Nanobody mutations against an antibiotic biosynthesis monooxygenase

The target is an antibiotic biosynthesis monooxygenase from Kutzneria sp. CA-103260: MSNGAVIIISVTTTLADRSDRDRLAELLTASRVETLKEPGVVEYKITADFRDPRVLHSLEIYRDEAGLRAHAEAPHLRAVLAATSTMDIKMDATAWTGDTEPFDLSSFLV

The starting nanobody, numbered sequentially along its chain like the target, is: DVQLQESGGGLVQAGGSLRLSCAASGSTSGIDSMGWWRQAPGKEREFVARINSSGKILLADSVKGRFTISIDSAENTLALQMNRLKPEDTAVYYCFALAYFQYWGQGTQVTVSS

Here is the predicted structure of the unmutated complex.
């Protein structure tokens, strides 16, 4: 079970302004359709920061390192990178590995 | 991971030329494009030039006609030929590689004296 530990990546992405943030968000949202078709992708969520209009957050989960590598080389991601290559983009990312066995939340719910 | 190492910076008089180099190593197969940004004292960093994997080039308007970007794919080496340098070109020049993450070199100082 645990030999298939996933890779979990949390990214905070800061753009120069709201206009660049909204453009990147639009491109990533369109690209996400293809990203979710990748067999190595478990989860790919993108959200706008509630308070800072320059900021996006993403949560990405890959089945293994090969899944992450395949996404990193995907044509739909390369298209986003090409479209934003002159934007000043600051990324802060944290990655973990983890077992995907469900944790039972019933004791915390009513 | 991708590691980038710049070289070729230095002091040059206005009107002169410099050639910057950037060697890339590590996991380079996922790189979409490579290029240069610069940061002058007291300013935000700004885009200078990039070249993508198909050889398409984009230059900032401020350097068009003076700077040329190229890549030697056999040696994974990016070059920036800077001609007719002006004092306003004075900056730290950073090599970057655009992939899933952005990778940056440590920078090389270019100083153009008038």
């Amino acid at each position: 079970m645990s030999n298939g530990a996933v890779i979990i990546i949390s990214v905070t992405t800061t753009l120069a302004d709201r206009s660049d943030r909204d453009r990147l968000a639009e491109l990533l949202t369109a690209s996400r359709v293809e990203t979710l078709k990748e067999p190595g992708v478990v989860e790919y969520k993108i959200t706008a920061d509630f308070r800072d209009p320059r900021v996006l957050h993403s949560l990405e989960i890959y089945r293994d390192e090969a899944g992450l590598r395949a996404h990193a080389e995907a044509p739909h991601l390369r298209a986003v990178l090409a479209a934003t290559s002159t934007m000043d983009i600051k990324m802060d990312a944290t990655a973990w590995t983890g077992d995907t066995e469900p944790f039972d939340l019933s004791s915390f719910l009513v | 991971d991708v590691q980038l190492q710049e070289s070729g910076g230095g002091l040059v008089q206005a009107g002169g030329s410099l050639r910057l180099s950037c060697a890339a190593s590590g996991s380079t197969s996922g790189i979409d494009s490579m290029g240069w940004w610069r940061q002058a004292p007291g300013k935000e960093r700004e885009f200078v030039a990039r070249i993508n994997s198909s050889g398409k080039i984009l230059l900032a308007d401020s350097v068009k006609g003076r700077f040329t970007i190229s890549i030697d794919s056999a040696e994974n080496t990016l070059a920036l030929q800077m001609n007719r340098l002006k004092p306003e070109d004075t900056a730290v020049y950073y090599c970057f590689a655009l992939a899933y993450f952005q990778y940056w070199g440590q920078g090389t100082q270019v100083t153009v004296s008038s």

All structures and binding effects described here are computed, not measured.

Round 1. S29P/D32Y/Q102I decreases predicted affinity relative to the starting design, which remains the running best. Binder Ser29 in CDR1 hydrogen-bonds to target Glu73 and, through its backbone, to Arg78. Binder Asp32 rests against target Arg78 and Leu81, and Gln102 in CDR3 against target Ile89. The variant cannot be placed reliably, so its contacts are unknown.

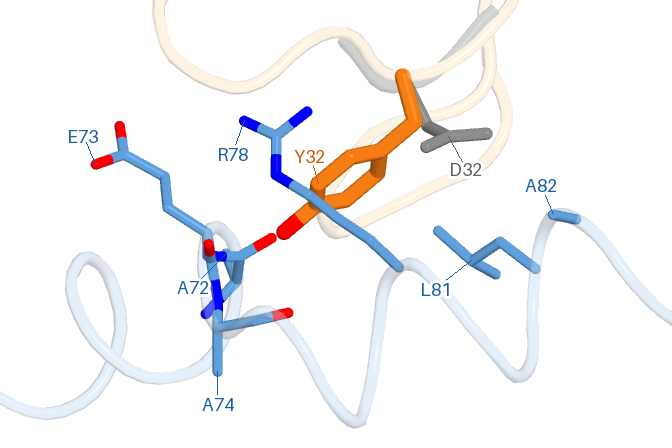
D32Y overlaid on the earlier pose near target Arg78, Leu81 and Ala82, with the old side chain gray, the new one orange and target residues blue. Throughout, dashed lines are the polar contacts of just the one model drawn; the description keeps to bonds found in a majority of the models.

Round 2. With D32W/Y100S, predicted affinity decreases and the pose is uncertain. Binder Tyr100 in CDR3 lies against target Leu68, His71, Ala72 and Leu77 and hydrogen-bonds to Glu60. Serine keeps a hydroxyl but lacks the ring and the reach, a plausible cost, though the bulky tryptophan at 32 may contribute.

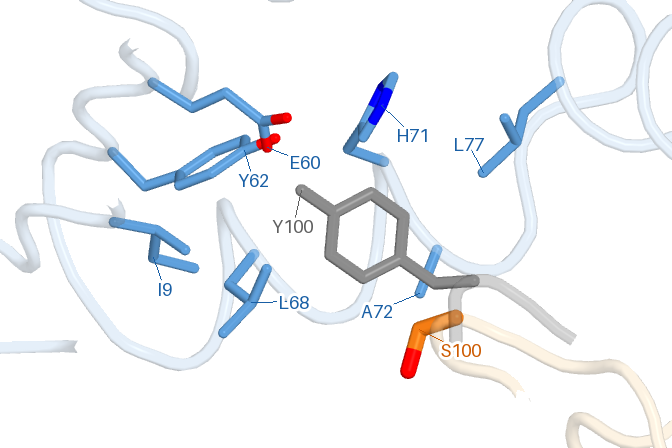
Y100S overlaid on the earlier pose, with target Glu60, His71 and Leu77.

Round 3. S29P/M34R increases predicted affinity and becomes the running best. Binder Pro29 gives up serine's hydrogen bonds and instead packs against helical target residues Arg69, Ala72 and Glu73, while binder Asp32 gains contact with target Ala82. Proline may offer a compact packing surface and a stiffer CDR1. Neither methionine nor arginine at 34 contacts the target steadily, but an indirect effect remains possible.

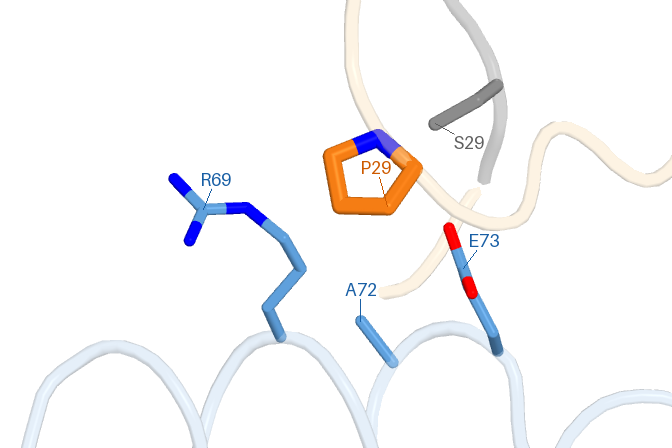
S29P beside target Arg69, Ala72 and Glu73.

Round 4. Predicted affinity decreases sharply with D32F/F101L. In the running best, binder Asp32 meets target Leu81 and Ala82, and Phe101 only grazes target Met91 and Ala93. Both replacements look chemically reasonable for these nonpolar neighbors, yet no dependable pose emerges. The old contacts do not explain the loss.

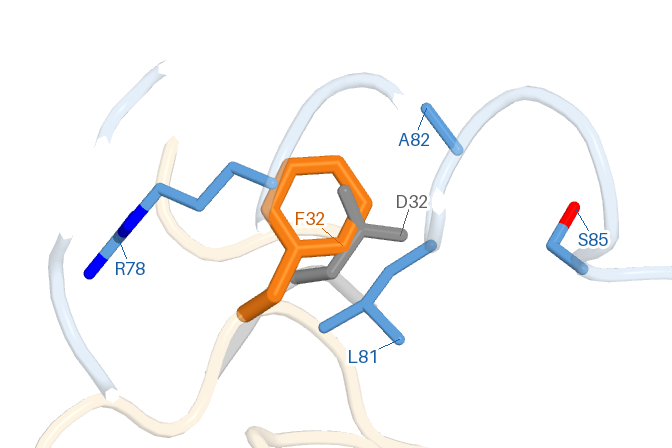
D32F with target Arg78, Leu81, Ala82 and Ser85.

Round 5. D32P/L58F brings a large decrease in predicted affinity and no trustworthy pose. Proline at 32 restricts the binder backbone beside target Leu81 and Ala82, which could reshape CDR1. Phenylalanine adds bulk in CDR2, where Leu58 only brushes target Thr86. Either could be responsible.

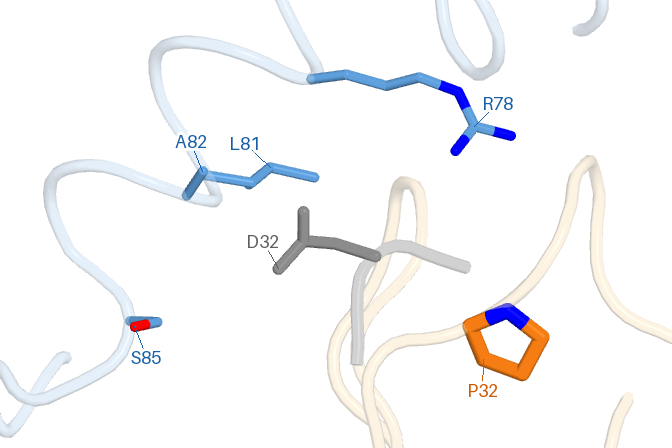
D32P overlaid on the earlier pose, near target Leu81 and Ala82.

Round 6. For G30V/L98Y/Y100N, predicted affinity decreases steeply, with placement unresolved. Binder Gly30 skims the target around Ala72 and Leu81, perhaps leaving little room for valine. Binder Leu98 fits against target Leu81 and Ser85, where tyrosine would need more space. Asparagine at 100 can hydrogen-bond but is probably too short to cover tyrosine's site.

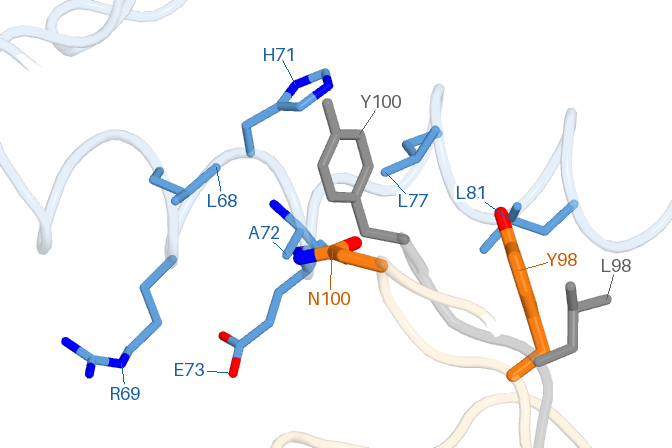
Y100N and L98Y overlaid on the earlier pose, with target His71, Leu77 and Leu81.

Round 7. P29V/A99P/Y100W greatly decreases predicted affinity, and the binder finds no clear position. Valine replaces the proline lying against target Ala72, while a new proline constrains CDR3 where Ala99 lightly touches target Leu81. Tryptophan at 100 stays aromatic but is wider and lacks the hydroxyl suited to target Glu60.

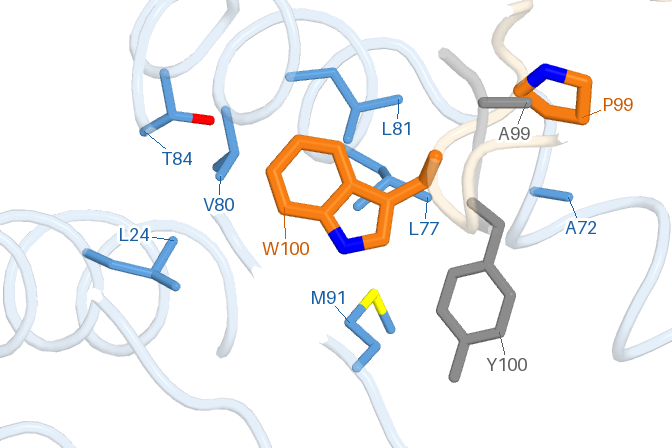
Y100W and A99P overlaid on the earlier pose, near target Leu77, Leu81 and Met91.

Round 8. After P29M/Y100F, predicted affinity decreases and the pose is unreliable. Phenylalanine retains the ring of binder Tyr100 and removes only its hydroxyl, which suggests that the bond to target Glu60 matters. However, flexible methionine also replaces Pro29 at the target helix, so the hydroxyl is not tested alone.

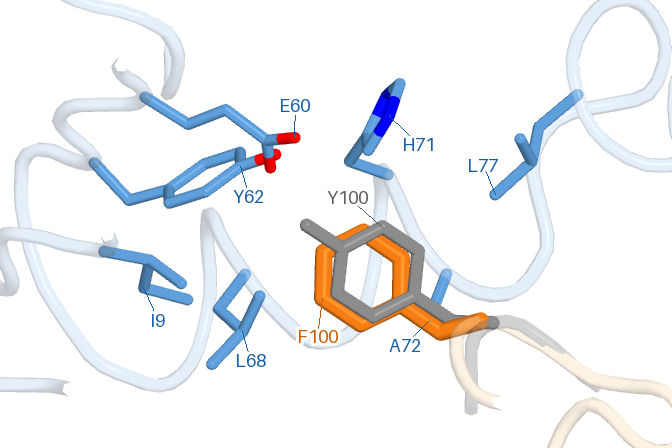
Y100F among target Ile9, Glu60, His71 and Leu77.

Round 9. Predicted affinity increases with D32Y/S53D, the new running best. In CDR2, Ser53 hardly reaches target Arg78, whereas Asp53 forms a salt bridge with it. Binder Tyr32 keeps aspartate's partners, target Leu81 and Ala82, offering these nonpolar residues a ring in place of a charge. Binder Ile31 loses its backbone hydrogen bond to Arg78, and binder Glu44 no longer sits near the like-charged target Asp88. D32Y also appears in round 1, so its value may depend on the accompanying mutations.

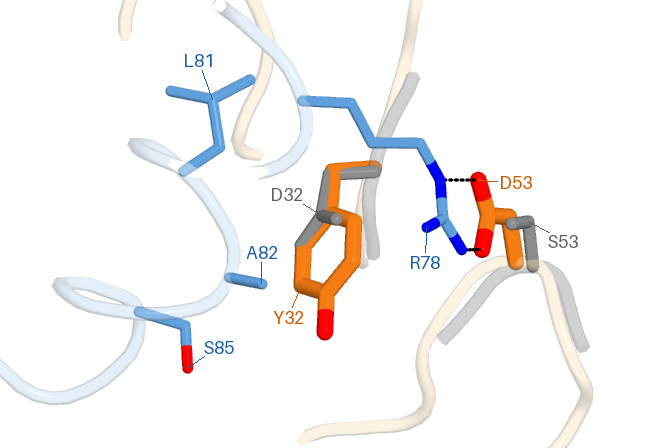
D32Y and S53D with target Arg78, Leu81 and Ala82.

Round 10. A99L/Y100F decreases predicted affinity markedly, leaving no credible pose. Binder position 100 again loses its hydroxyl for target Glu60, and leucine enlarges the small Ala99 next to target Leu81. A second loss with phenylalanine strengthens the case for the hydroxyl, although crowding at 99 could also matter.

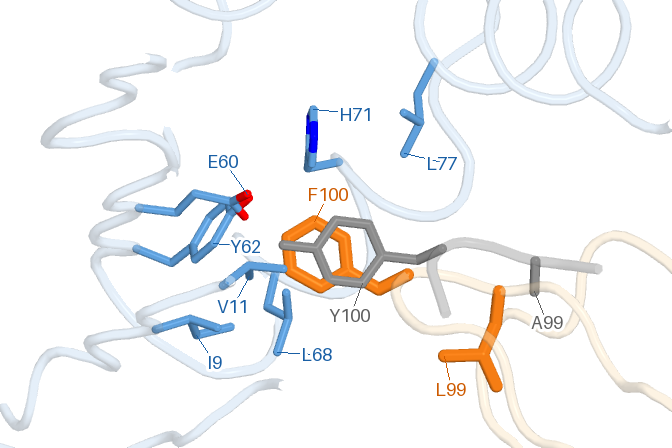
Y100F and A99L near target Ile9, Val11, Glu60 and Leu77.

Round 11. A large decrease in predicted affinity follows G30H/F101Y, whose placement is uncertain. Binder Phe101 now packs against the target strand residues Met91 and Ala93, a nonpolar surface that may not accommodate an added hydroxyl. Histidine, like valine earlier, may be too big for the spot where binder Gly30 passes target Ala72, Glu73 and Leu81.

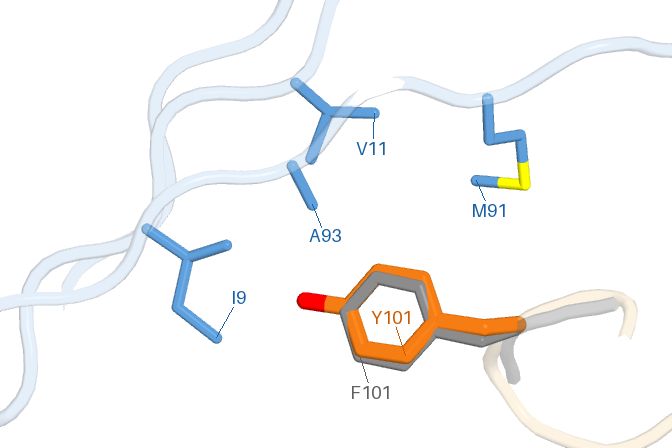
F101Y with target Ile9, Val11, Met91 and Ala93.

Round 12. With L98I/Q102I, predicted affinity decreases substantially and no reliable pose is found. Isoleucine at 102 seems a reasonable partner for target Ile89. At 98, it moves leucine's branch closer to the binder backbone, which might spoil the fit against target Leu81 and Ser85. The pair cannot separate these effects.

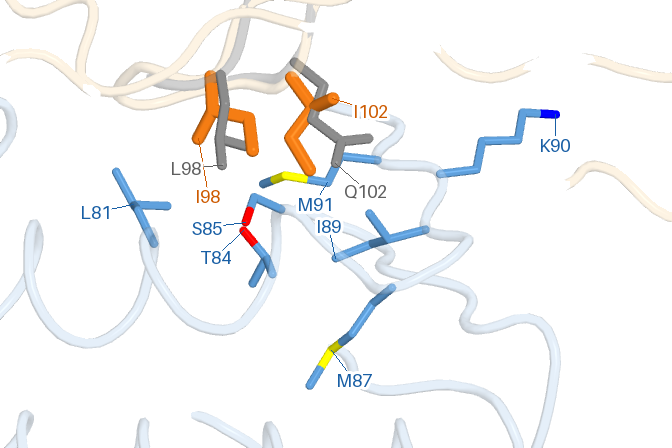
Q102I and L98I with target Leu81, Ser85, Ile89 and Met91.

Round 13. L58V/A99V/Y100W strongly decreases predicted affinity, and its contacts cannot be assigned. Binder Leu58 and Ala99 make only glancing contact with target Thr86 and Leu81, respectively. The most extensive contacts at stake belong to Tyr100, so tryptophan's different shape and hydrogen-bonding geometry are again a plausible cause.

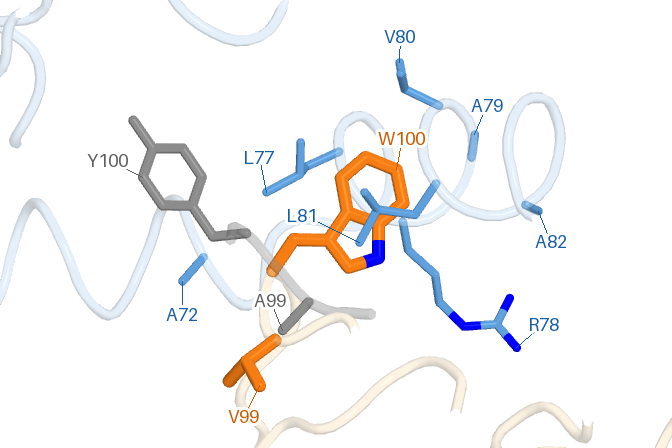
Y100W and A99V overlaid on the earlier pose, near target Ala72, Leu77 and Leu81.

Round 14. Predicted affinity decreases heavily for D53P/Y100D, with no settled pose. Proline at binder position 53 cannot keep the salt bridge to target Arg78. Aspartate at 100 removes the ring and, in the old arrangement, would bring negative charge toward target Glu60. Both changes look costly.

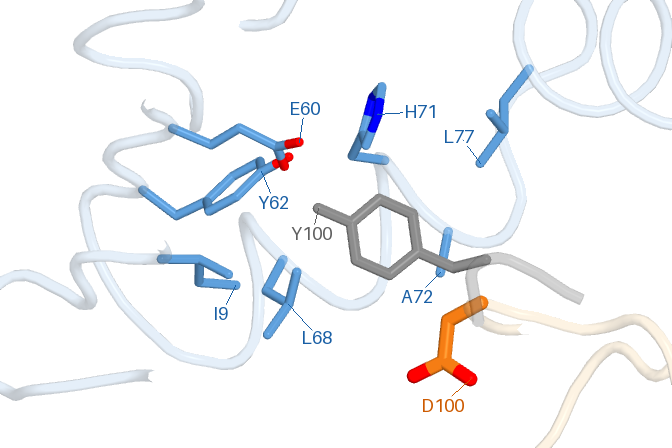
Y100D overlaid on the earlier pose, with target Glu60, His71 and Leu77.

Round 15. D53W/F101L produces a steep decrease in predicted affinity and an uncertain pose. Tryptophan removes the binder's charged partner for target Arg78 and adds considerable bulk. Leucine at 101 preserves nonpolar character opposite target Met91 and Ala93, making the lost salt bridge the readier explanation, though an unproven one.

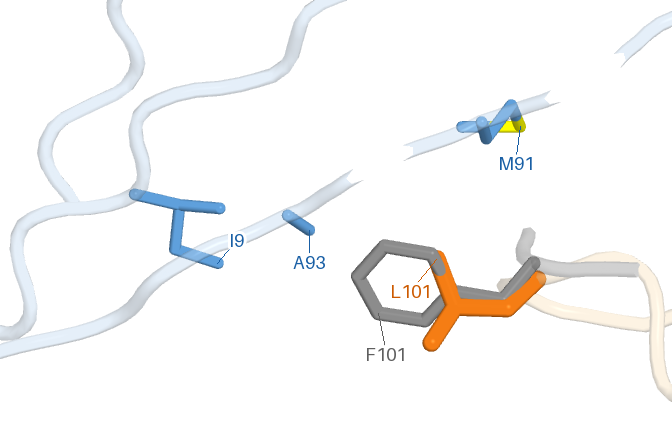
F101L overlaid on the earlier pose, beside target Ile9, Met91 and Ala93.

Round 16. Under Y32K/Y100L, predicted affinity decreases greatly and placement is unclear. Lysine at binder position 32 would put a charge by target Leu81 and Ala82, with the positive Arg78 nearby. Leucine at 100 is hydrophobic but supplies neither a flat ring nor a hydrogen bond for target Glu60.

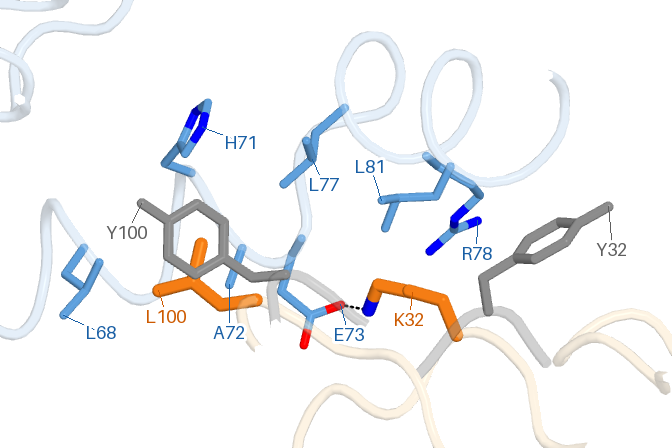
Y100L and Y32K with target His71, Leu77, Arg78 and Leu81.

Round 17. Y32H/F96D/A99P decreases predicted affinity by a wide margin, without a dependable pose. Histidine offers target Leu81 and Ala82 a smaller, more polar ring. Binder Phe96 scarcely meets target Ser85, so aspartate there might act by unsettling the base of CDR3, as might proline at 99.

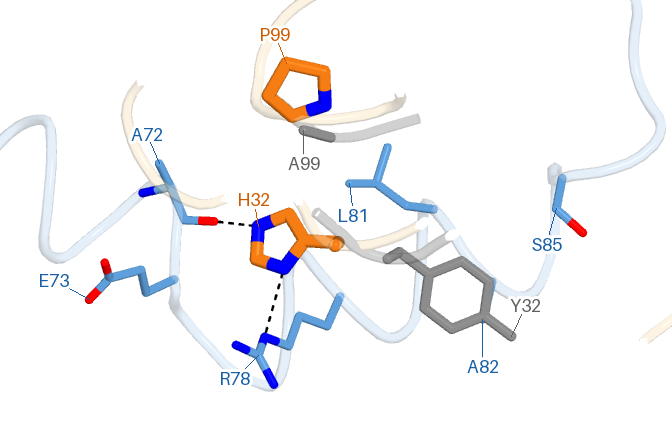
Y32H and A99P near target Arg78, Leu81, Ala82 and Ser85.

Round 18. I57T/F101L/Q102I greatly increases predicted affinity and becomes the running best. Binder Leu101 keeps target Met91 and Ala93 and adds Val11, while Ile102 keeps target Ile89 and adds Met91. Binder Tyr100 gains packing against target Ile9 and Leu68, and framework Trp104 hydrogen-bonds to the backbone of target Ile89. This suggests that the aliphatic pair seats CDR3 more closely against the target strands. Position 57 has no steady target contact before or after. F101L and Q102I each appear in earlier losses, but never together, so they may cooperate or may have been masked by other mutations. A role for I57T cannot be excluded.

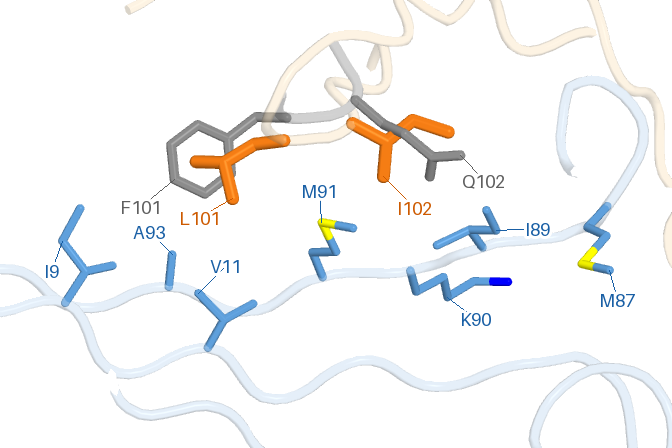
F101L and Q102I with target Val11, Ile89, Met91 and Ala93.

Round 19. With P29S/I102E, predicted affinity decreases sharply and the pose becomes unreliable, so the running best stays. Serine removes the binder's proline ring from target Arg69, Ala72 and Glu73. Glutamate at 102 would set a charge against the nonpolar target Ile89 and Met91. Either change could account for the loss.

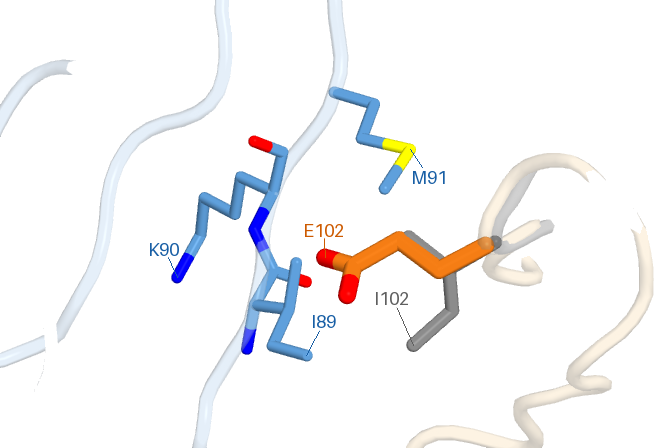
I102E overlaid on the earlier pose, with target Ile89, Lys90 and Met91.

The best design overall comes from round 18 and carries S29P/D32Y/M34R/S53D/I57T/F101L/Q102I. Its modelled interface is confident, and its predicted affinity is far above that of the starting design.

Its sequence is: DVQLQESGGGLVQAGGSLRLSCAASGSTPGIYSRGWWRQAPGKEREFVARINDSGKTLLADSVKGRFTISIDSAENTLALQMNRLKPEDTAVYYCFALAYLIYWGQGTQVTVSS

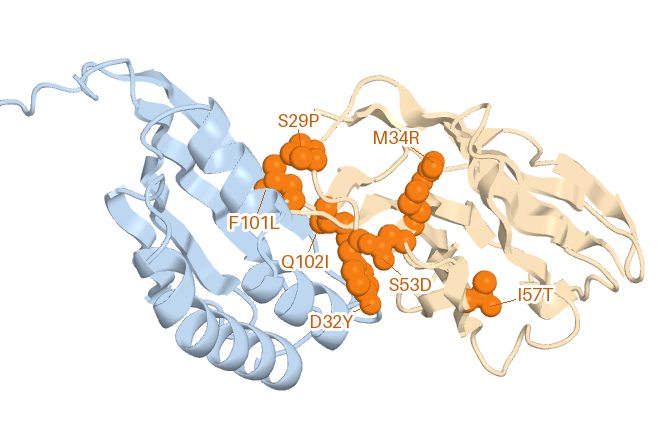
The whole final complex, with the target pale blue, the binder pale orange and side chains that differ from the start as orange spheres.

The predictions favor a largely nonpolar CDR3 centered on tyrosine at 100, which packs among target Ile9, Leu68, His71, Ala72 and Leu77 and hydrogen-bonds to Glu60. Every variant replacing it decreases predicted affinity, though each carries other mutations too. Beside it, the favored residues are leucine at 98 for target Leu81 and Ser85, and leucine at 101 with isoleucine at 102 for target Val11, Ile89, Met91 and Ala93.

Along the target's helical residues, the predictions favor proline at binder position 29 against Ala72 and its neighbors, tyrosine at 32 over Leu81 and Ala82, and aspartate at 53 opposite Arg78. The framework holds the target loop: binder Trp37 and Phe47 pack against Thr86, Arg45 forms a salt bridge with Asp88, and Trp104 bonds to the Ile89 backbone. These framework residues are never varied.

The predictions disfavor replacing Tyr100 or Leu98, removing the acid at 53, enlarging Gly30 or Ala99, and placing a charge at 102. Because all mutations come in groups, these preferences are best read as applying to combinations.